User: The target is threonylcarbamoyl-AMP synthase from Gammaproteobacteria: MPTSLWHIQQASRVVRQGGVIAYPTEAVWGVGCDPANDAAIQRILELKSRPAHKGLVVVAADLSQLNDWLLPLHDDDLAQITPTWPGPVSWVLPCKPEVSSLLRGQHDSLAVRISDHPLVRALCLEVGPLVSTSANPAGKEPARTPLRVRQYFRDQLDAIVPGQLGGNAQPSQIRTLDGQRLR

The starting design is a 63-residue minibinder: MTQLEREYMALEAKEAVINAEINRLYAEYQATGDMKVFRKLYRANARAERLNAEPQALLDKYQ

Predicted starting complex, target first:
């Protein structure tokens, strides 16, 4: 059952205006915003009590949406990455120096993922890349229901996108490229 | 299952019905440009908006 296009359009407007949304992903509910908007990213870090140095994942509907964020990738790296996408694997990839330190933390790289979840893909097709982190404050279990999202965050979110999780048991893996290439 | 969870699921079921109607009408309007379809979409959206306040009110009741 596809998510209402109405709610996708409303959530997209919220994101473009600098708002923070919750939305279902493959395994758990996520919280996200425009990755170009530092104020919105800061709100997410505060809601989660998450240290900025850890960085955040950015999800997209396809690799081309990440052209403004990532440094060019070698063909060997693309050959390693593209078979895992769309899918539940996040890759830590070299990013442009303009990428906010709130996203990349203390690194010169950004964790990115091409989502296979239809709702996440629909959001990204509307707004471009989207910040994605689990919907929970520090020390709590990630929300697996929209009711739990509302219990954690109440009226502090600008929208909660109705939809269902994608059925995965675990959040995405995070992988780095071959260490020799990164060094 | 708690009573809060049961009542919340009932609200979700009502939203799902309206959202399915909105999706059908939206697709039809995009395909046809028919203003009769647009007026049906507008009314369905108004019903969805009236439901949007109910989840938070439910949580406040059980706080």
């Amino acid at each position: 059952m596809p998510t209402s296009l109405w709610h996708i359009q409303q959530a997209s407007r919220v994101v473009r205006q600098g708002g923070v949304i919750a939305y279902p992903t493959e395994a758990v509910w996520g919280v996200g915003c425009d990755p170009a908007n530092d104020a919105a990213i800061q709100r997410i870090l505060e809601l989660k009590s998450r240290p900025a140095h850890k960085g955040l994942v950015v999800v997209a509907a396809d690799l081309s949406q990440l052209n403004d964020w990532l440094l060019p990738l070698h063909d060997d790296d693309l050959a390693q990455i593209t078979p895992t996408w769309p899918g539940p694997v996040s890759w830590v990839l070299p990013c442009k120096p303009e990428v906010s330190s709130l996203l990349r933390g203390q690194h010169d790289s950004l964790a990115v993922r091409i989502s296979d979840h239809p709702l996440v893909r629909a959001l990204c097709l509307e707004v471009g890349p989207l910040v994605s982190t689990s919907a929970n404050p520090a020390g709590k279990e990630p929300a697996r229901t929209p009711l739990r999202v509302r219990q954690y965050f109440r009226d502090q979110l600008d929208a909660i996108v109705p939809g269902q999780l994608g059925g995965n048991a675990q959040p995405s893996q995070i992988r780095t490229l071959d260490g020799q290439r990164l060094r | 299952m708690t009573q809060l969870e049961r009542e919340y699921m009932a609200l979700e079921a009502k939203e799902a019905v309206i959202n399915a109607e909105i999706n059908r009408l939206y697709a039809e309007y995009q395909a046809t440009g028919d203003m009769k379809v647009f007026r049906k979409l507008y009314r369905a959206n108004a019903r969805a908006e009236r439901l949007n306040a109910e989840p938070q009110a439910l949580l406040d009741k059980y706080q």

Where do they meet?

Model: The binder's two helices span two target patches. Near the target's N-terminus, binder N19, N23, Y26 and N45 meet target S4, L5 and W6. At the other patch, binder L4, Y8, P55 and L59 lie against target P146, L147 and R150, while binder D60 forms a salt bridge with target R154. All structures and binding effects here are computed from modelled interfaces, not measured.

User: Binder E12, in the first helix, grazes target P146. Is E12→K likely to strengthen binding?

Model: No, it probably weakens it greatly, and no reliable binding pose is predicted. Reversing the charge may be costly beside an arginine-bearing patch.

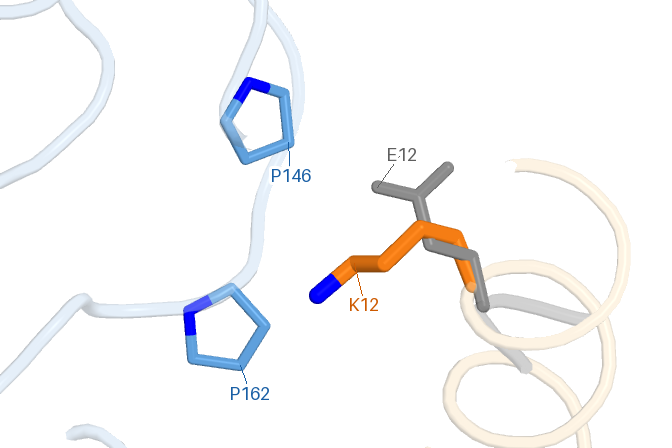
E12→K near target P146 and P162, with the old side chain gray, the new one orange and target residues blue. Each close-up shows one of several predicted models, with close polar atoms joined by dashes; the text goes by what most predictions agree on, which may be fewer bonds.

User: Imagine a candidate with only E12→I, putting a hydrophobic group by that proline. How would its affinity compare?

Model: Predicted affinity is far lower, and the binder's placement is uncertain. Isoleucine adds no positive charge, so losing glutamate may itself be the problem.

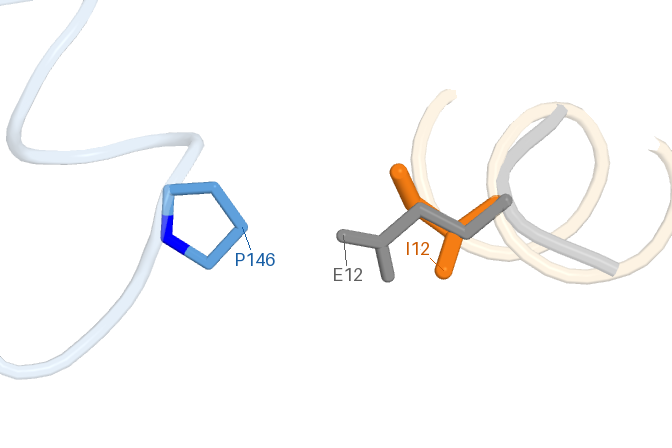
E12→I beside target P146.

User: Binder E5, also in the first helix, brushes target L147. Does E5→R give the target a stronger partner?

Model: No, a much weaker one is predicted, with no dependable pose. Trading a negative charge for a positive one may be unwelcome near the target's arginines.

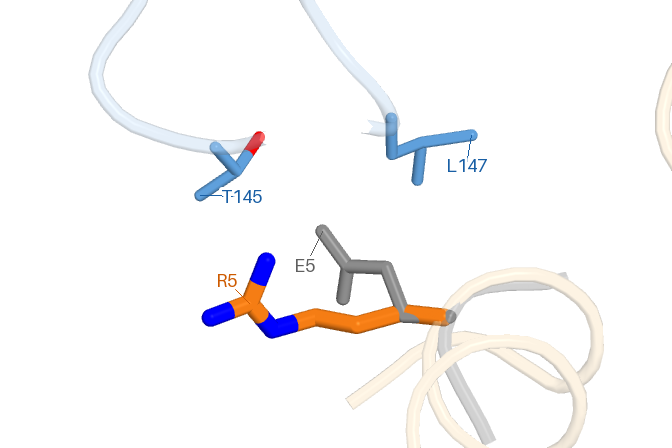
E5→R with target T145 and L147.

User: Back at binder E12 and its light contact with target P146, is E12→L likely to help?

Model: No, it is expected to weaken binding sharply, again leaving the pose unresolved. Lysine, isoleucine and leucine all remove a negative charge, which suggests a longer-range electrostatic role for glutamate.

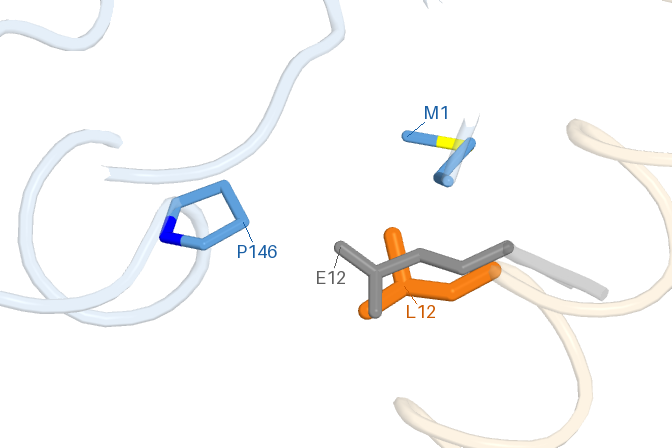
E12→L with target M1 and P146.

User: Binder L4, early in the first helix, rests against target L147. How would a candidate with L4→W compare?

Model: Its expected affinity is far lower, and it has no convincing placement. The indole may be too bulky for the space leucine occupies.

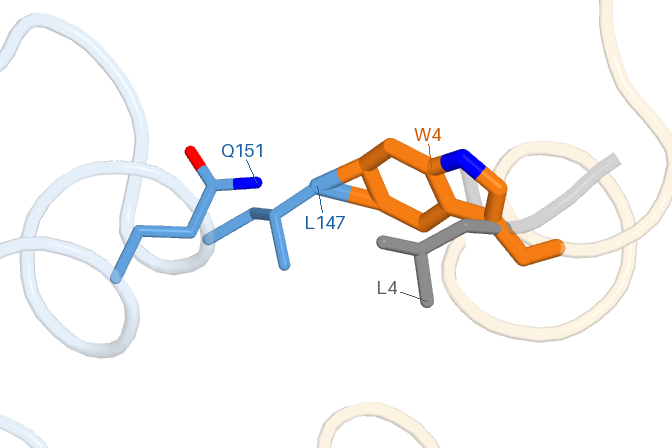
L4→W with target L147 and Q151.

User: Binder N52, in the second helix, has no consistent target contact. Does N52→S make a stronger partner?

Model: No, a roughly equivalent one is predicted. Serine makes no lasting contact either, so one small polar group seems as good as the other here. N52 stays.

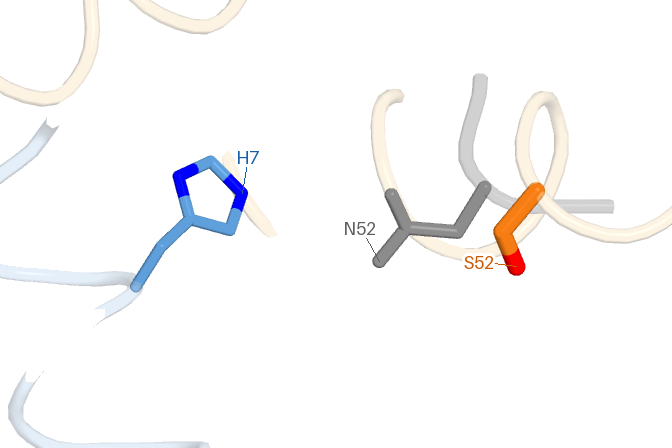
N52→S with target H7.

User: Binder Y8, in the first helix, lies against target P146, L147 and R150 and hydrogen-bonds to that arginine. Is Y8→W likely to strengthen binding?

Model: No, predicted binding weakens, and the pose becomes uncertain. Tryptophan is still aromatic, but it is larger and lacks the hydroxyl that may help tyrosine hold the arginine.

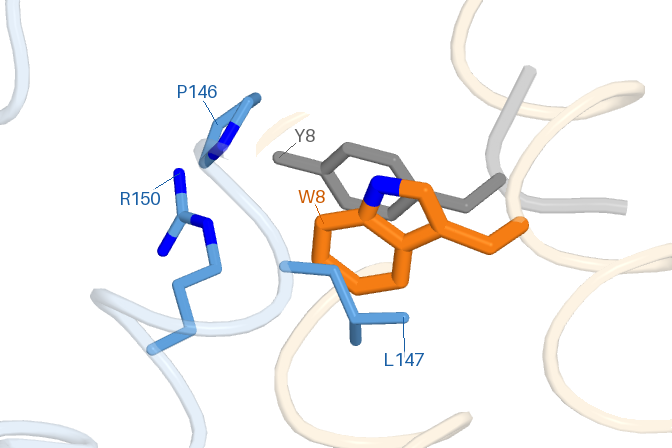
Y8→W among target P146, L147 and R150.

User: Binder Y42, in the second helix, makes no regular contact with the target. How would affinity change with Y42→M?

Model: It is predicted to be much higher, making this the best design so far. Methionine only brushes target W6, but contacts shift elsewhere. Binder N52 gains a hydrogen bond to target R150, binder Q56 meets target R154, and binder N23 moves its hydrogen bond from the backbone of target L5 to target S4. Binder L4 and N19 lose their packing against target L147 and S4, respectively. Removing the bulky ring may let the helices settle differently.

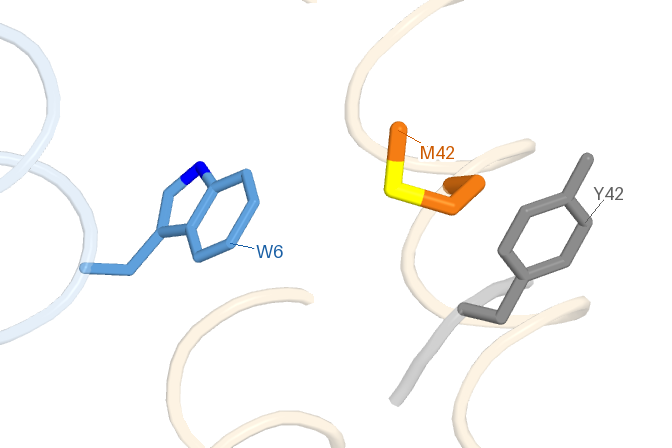
Y42→M beside target W6.

User: With M42 carried forward, binder L4 only skims target L147 and Q151. Does L4→W give a stronger partner in this setting?

Model: No, a far weaker one is predicted, again without a trustworthy pose. The looser contact apparently does not mean there is room for tryptophan.

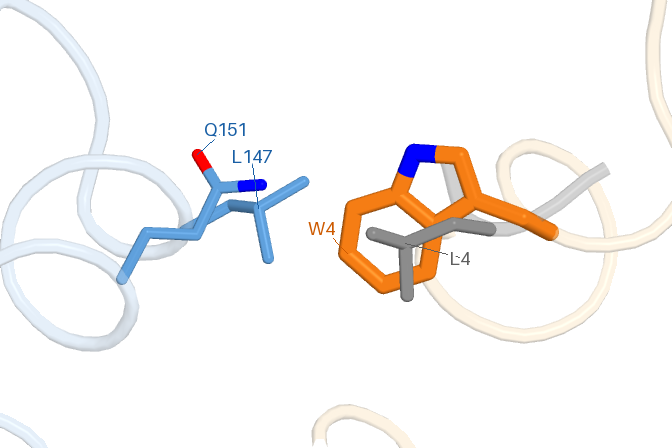
L4→W laid onto the earlier design's pose, with target L147 and Q151.

User: Binder E15, in the first helix, has no persistent target contact. Is E15→K likely to strengthen binding?

Model: No, it is expected to weaken it. The lysine sits close to target R150, and binder N52 loses its hydrogen bond to that arginine. Repulsion between the positive charges is a plausible cause.

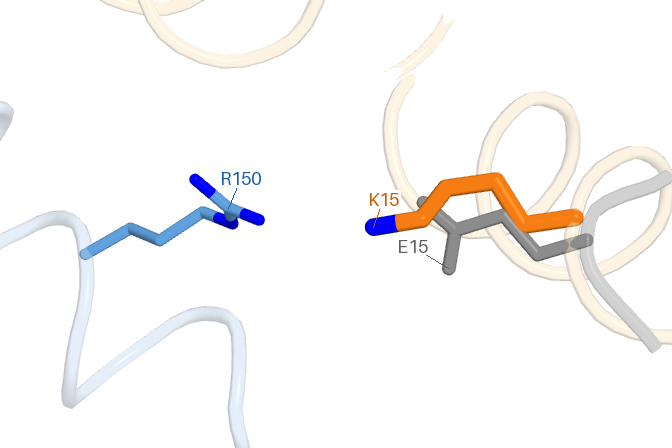
E15→K near target R150.

User: Binder Y8 still sits against target P146, L147 and R150, hydrogen-bonding to the last. How would a candidate with Y8→Q compare?

Model: Computed affinity is far lower, with no well-defined pose. Glutamine can form hydrogen bonds but has no ring. Taken with the tryptophan swap, this suggests the site needs tyrosine's particular combination of shape and polarity.

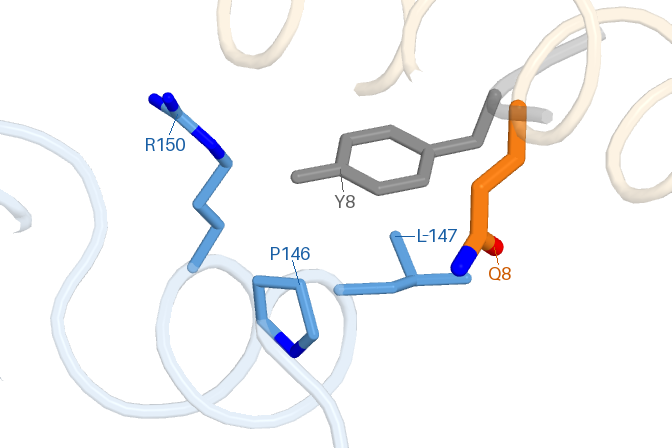
Y8→Q laid onto the earlier design's pose, with target P146, L147 and R150.

User: Binder M42 lightly touches target W6. Does M42→L give the target a stronger partner than the best design so far?

Model: No, a roughly equivalent one is predicted, so M42 stays. Leucine grazes the same tryptophan, and binder Q56 gains a hydrogen bond to the backbone of target D155. Either nonaromatic, hydrophobic side chain seems to suit this position.

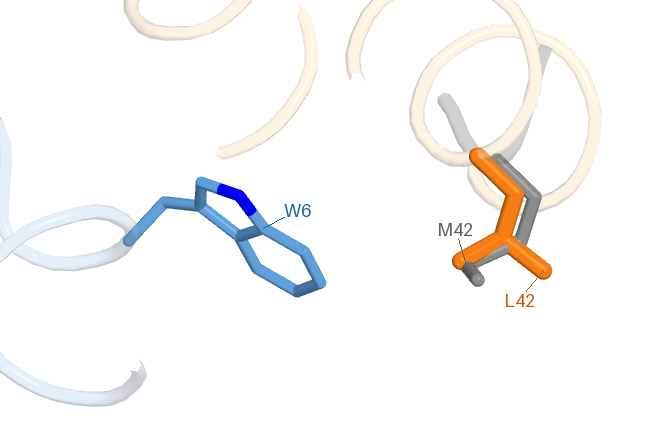
M42→L beside target W6.

User: Binder E5 still makes only glancing contact with target L147. Is E5→I likely to strengthen binding?

Model: No, modelled binding is much weaker, and no reliable placement emerges. Both arginine and isoleucine fare badly here, so glutamate's charge may matter more than its slight contact suggests.

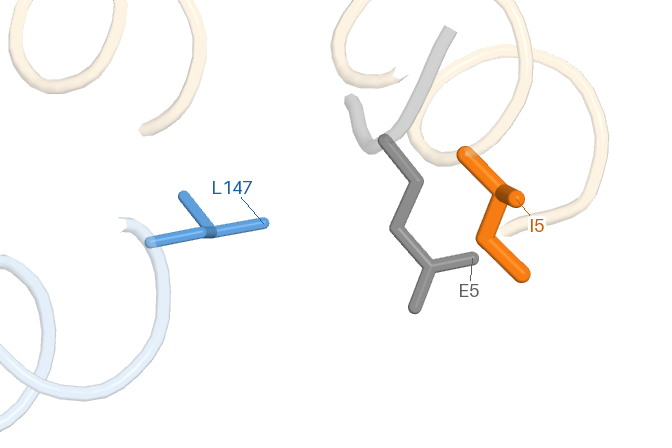
E5→I beside target L147.

User: Imagine L4→F, where the binder's leucine skims target L147 and Q151. How would affinity compare?

Model: It is predicted to be far lower. Phenylalanine does press against target L147, but binder Y8 loses its packing against target P146 and R150, along with its hydrogen bond to the arginine. An aromatic ring at position 4 may push the first helix out of place.

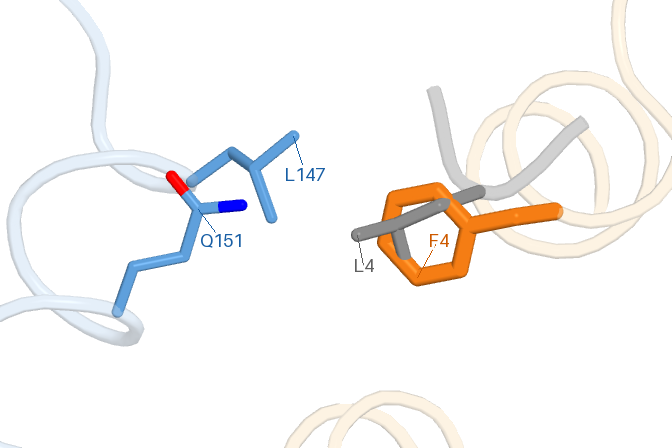
L4→F with target L147 and Q151.

User: Binder Y26, late in the first helix, rests against target L5 and W6. Does Y26→H make a stronger partner?

Model: Yes, a stronger one is predicted, and this becomes the best design so far. Histidine keeps both contacts and adds a hydrogen bond to target Q9. Its smaller ring probably positions a nitrogen well for that bond without giving up the packing.

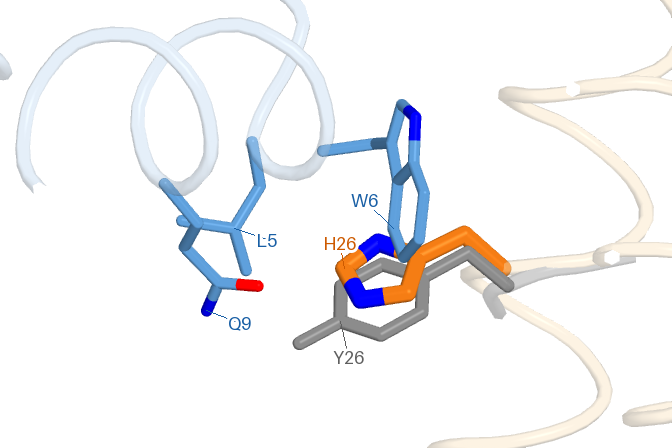
Y26→H with target L5, W6 and Q9.

User: With H26 carried forward, binder N23, one helical turn earlier, hydrogen-bonds to target S4. Is N23→D likely to strengthen binding?

Model: No, it is expected to weaken it. Aspartate keeps the hydrogen bond and also nestles against that serine, so the contacts do not explain the loss. Partly burying a charge may carry a cost.

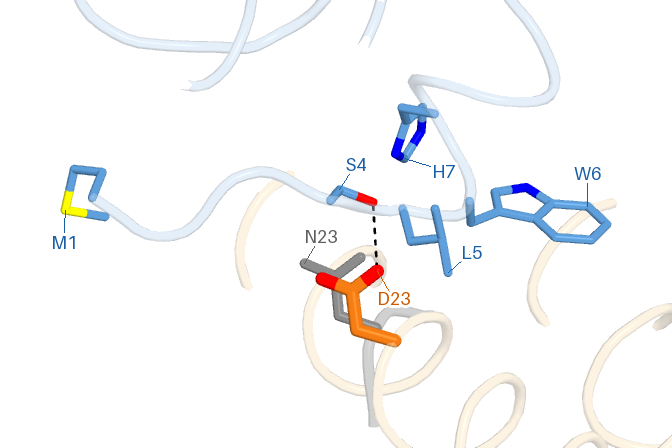
N23→D with target M1, S4, L5, W6 and H7.

User: Binder P55, within the second helix, lies against target R150. How would a candidate with P55→M compare?

Model: Its predicted affinity is higher, so the swap is kept. Methionine also lies against that arginine. Binder L59 gains contact with target R154, while binder Y8 loses its packing against target P146. Replacing proline may steady the helix, and a flexible side chain could fit along the arginine's nonpolar stem.

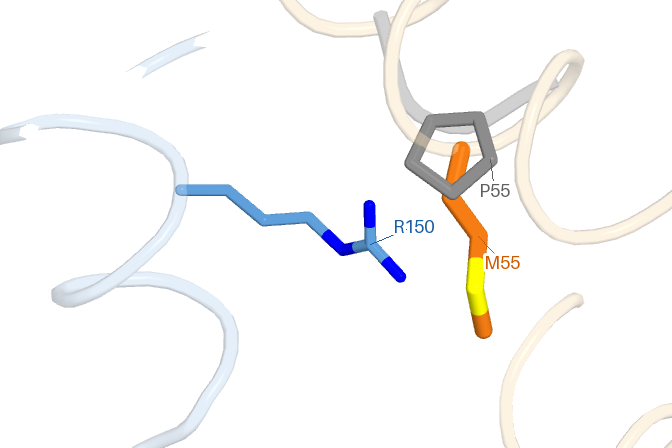
P55→M beside target R150.

User: Binder L59, a turn further along, now touches target R150, Q151 and R154. Does L59→V give the target a stronger partner?

Model: Yes, a stronger one is predicted, and the swap is kept. Valine retains contact with target R150 and Q151 but not R154. Binder Q56 now rests against target R150 and hydrogen-bonds to its backbone. The shorter side chain may let the helix draw closer.

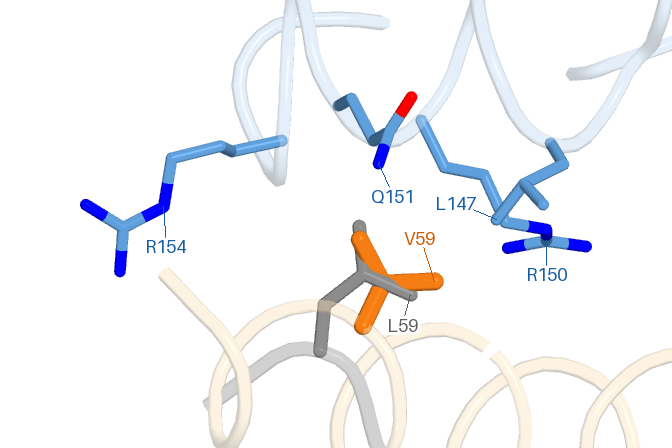
L59→V with target L147, R150, Q151 and R154.

User: Which candidate ranks highest overall?

Model: The one combining Y26→H, Y42→M, P55→M and L59→V. It is predicted to bind far better than the start, with a confidently modelled interface. Its sequence is: MTQLEREYMALEAKEAVINAEINRLHAEYQATGDMKVFRKLMRANARAERLNAEMQALVDKYQ

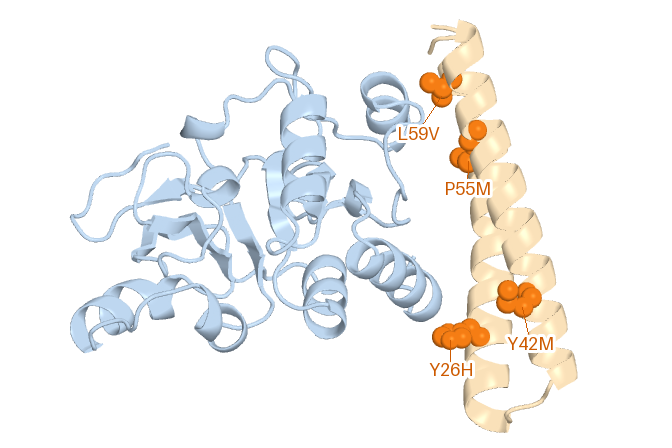
The final complex, with the target pale blue, the binder pale orange and side chains that differ from the start as orange spheres.

User: What does this target want from a binder?

Model: At the N-terminal patch, the predictions favor hydrophobic packing edged with hydrogen bonds. Binder I22, H26, L41, M42 and N45 surround target W6, while binder N19, N23 and H26 hydrogen-bond to target H7, S4 and Q9, respectively. Binder position 42 prefers methionine or leucine to tyrosine, 26 prefers histidine to tyrosine, and 23 prefers neutral asparagine to aspartate.

At the other patch, target R150 is the hub, held by hydrogen bonds from binder Y8, N52 and Q56 and by packing from binder M55 and V59, while binder D60 pairs with target R154. Here the predictions favor a binder with leucine at 4, tyrosine at 8, methionine at 55, compact valine at 59, and glutamates at 5, 12 and 15. They argue against aromatic rings at 4, replacing Y8, or giving up those negative charges, even where they make little direct contact.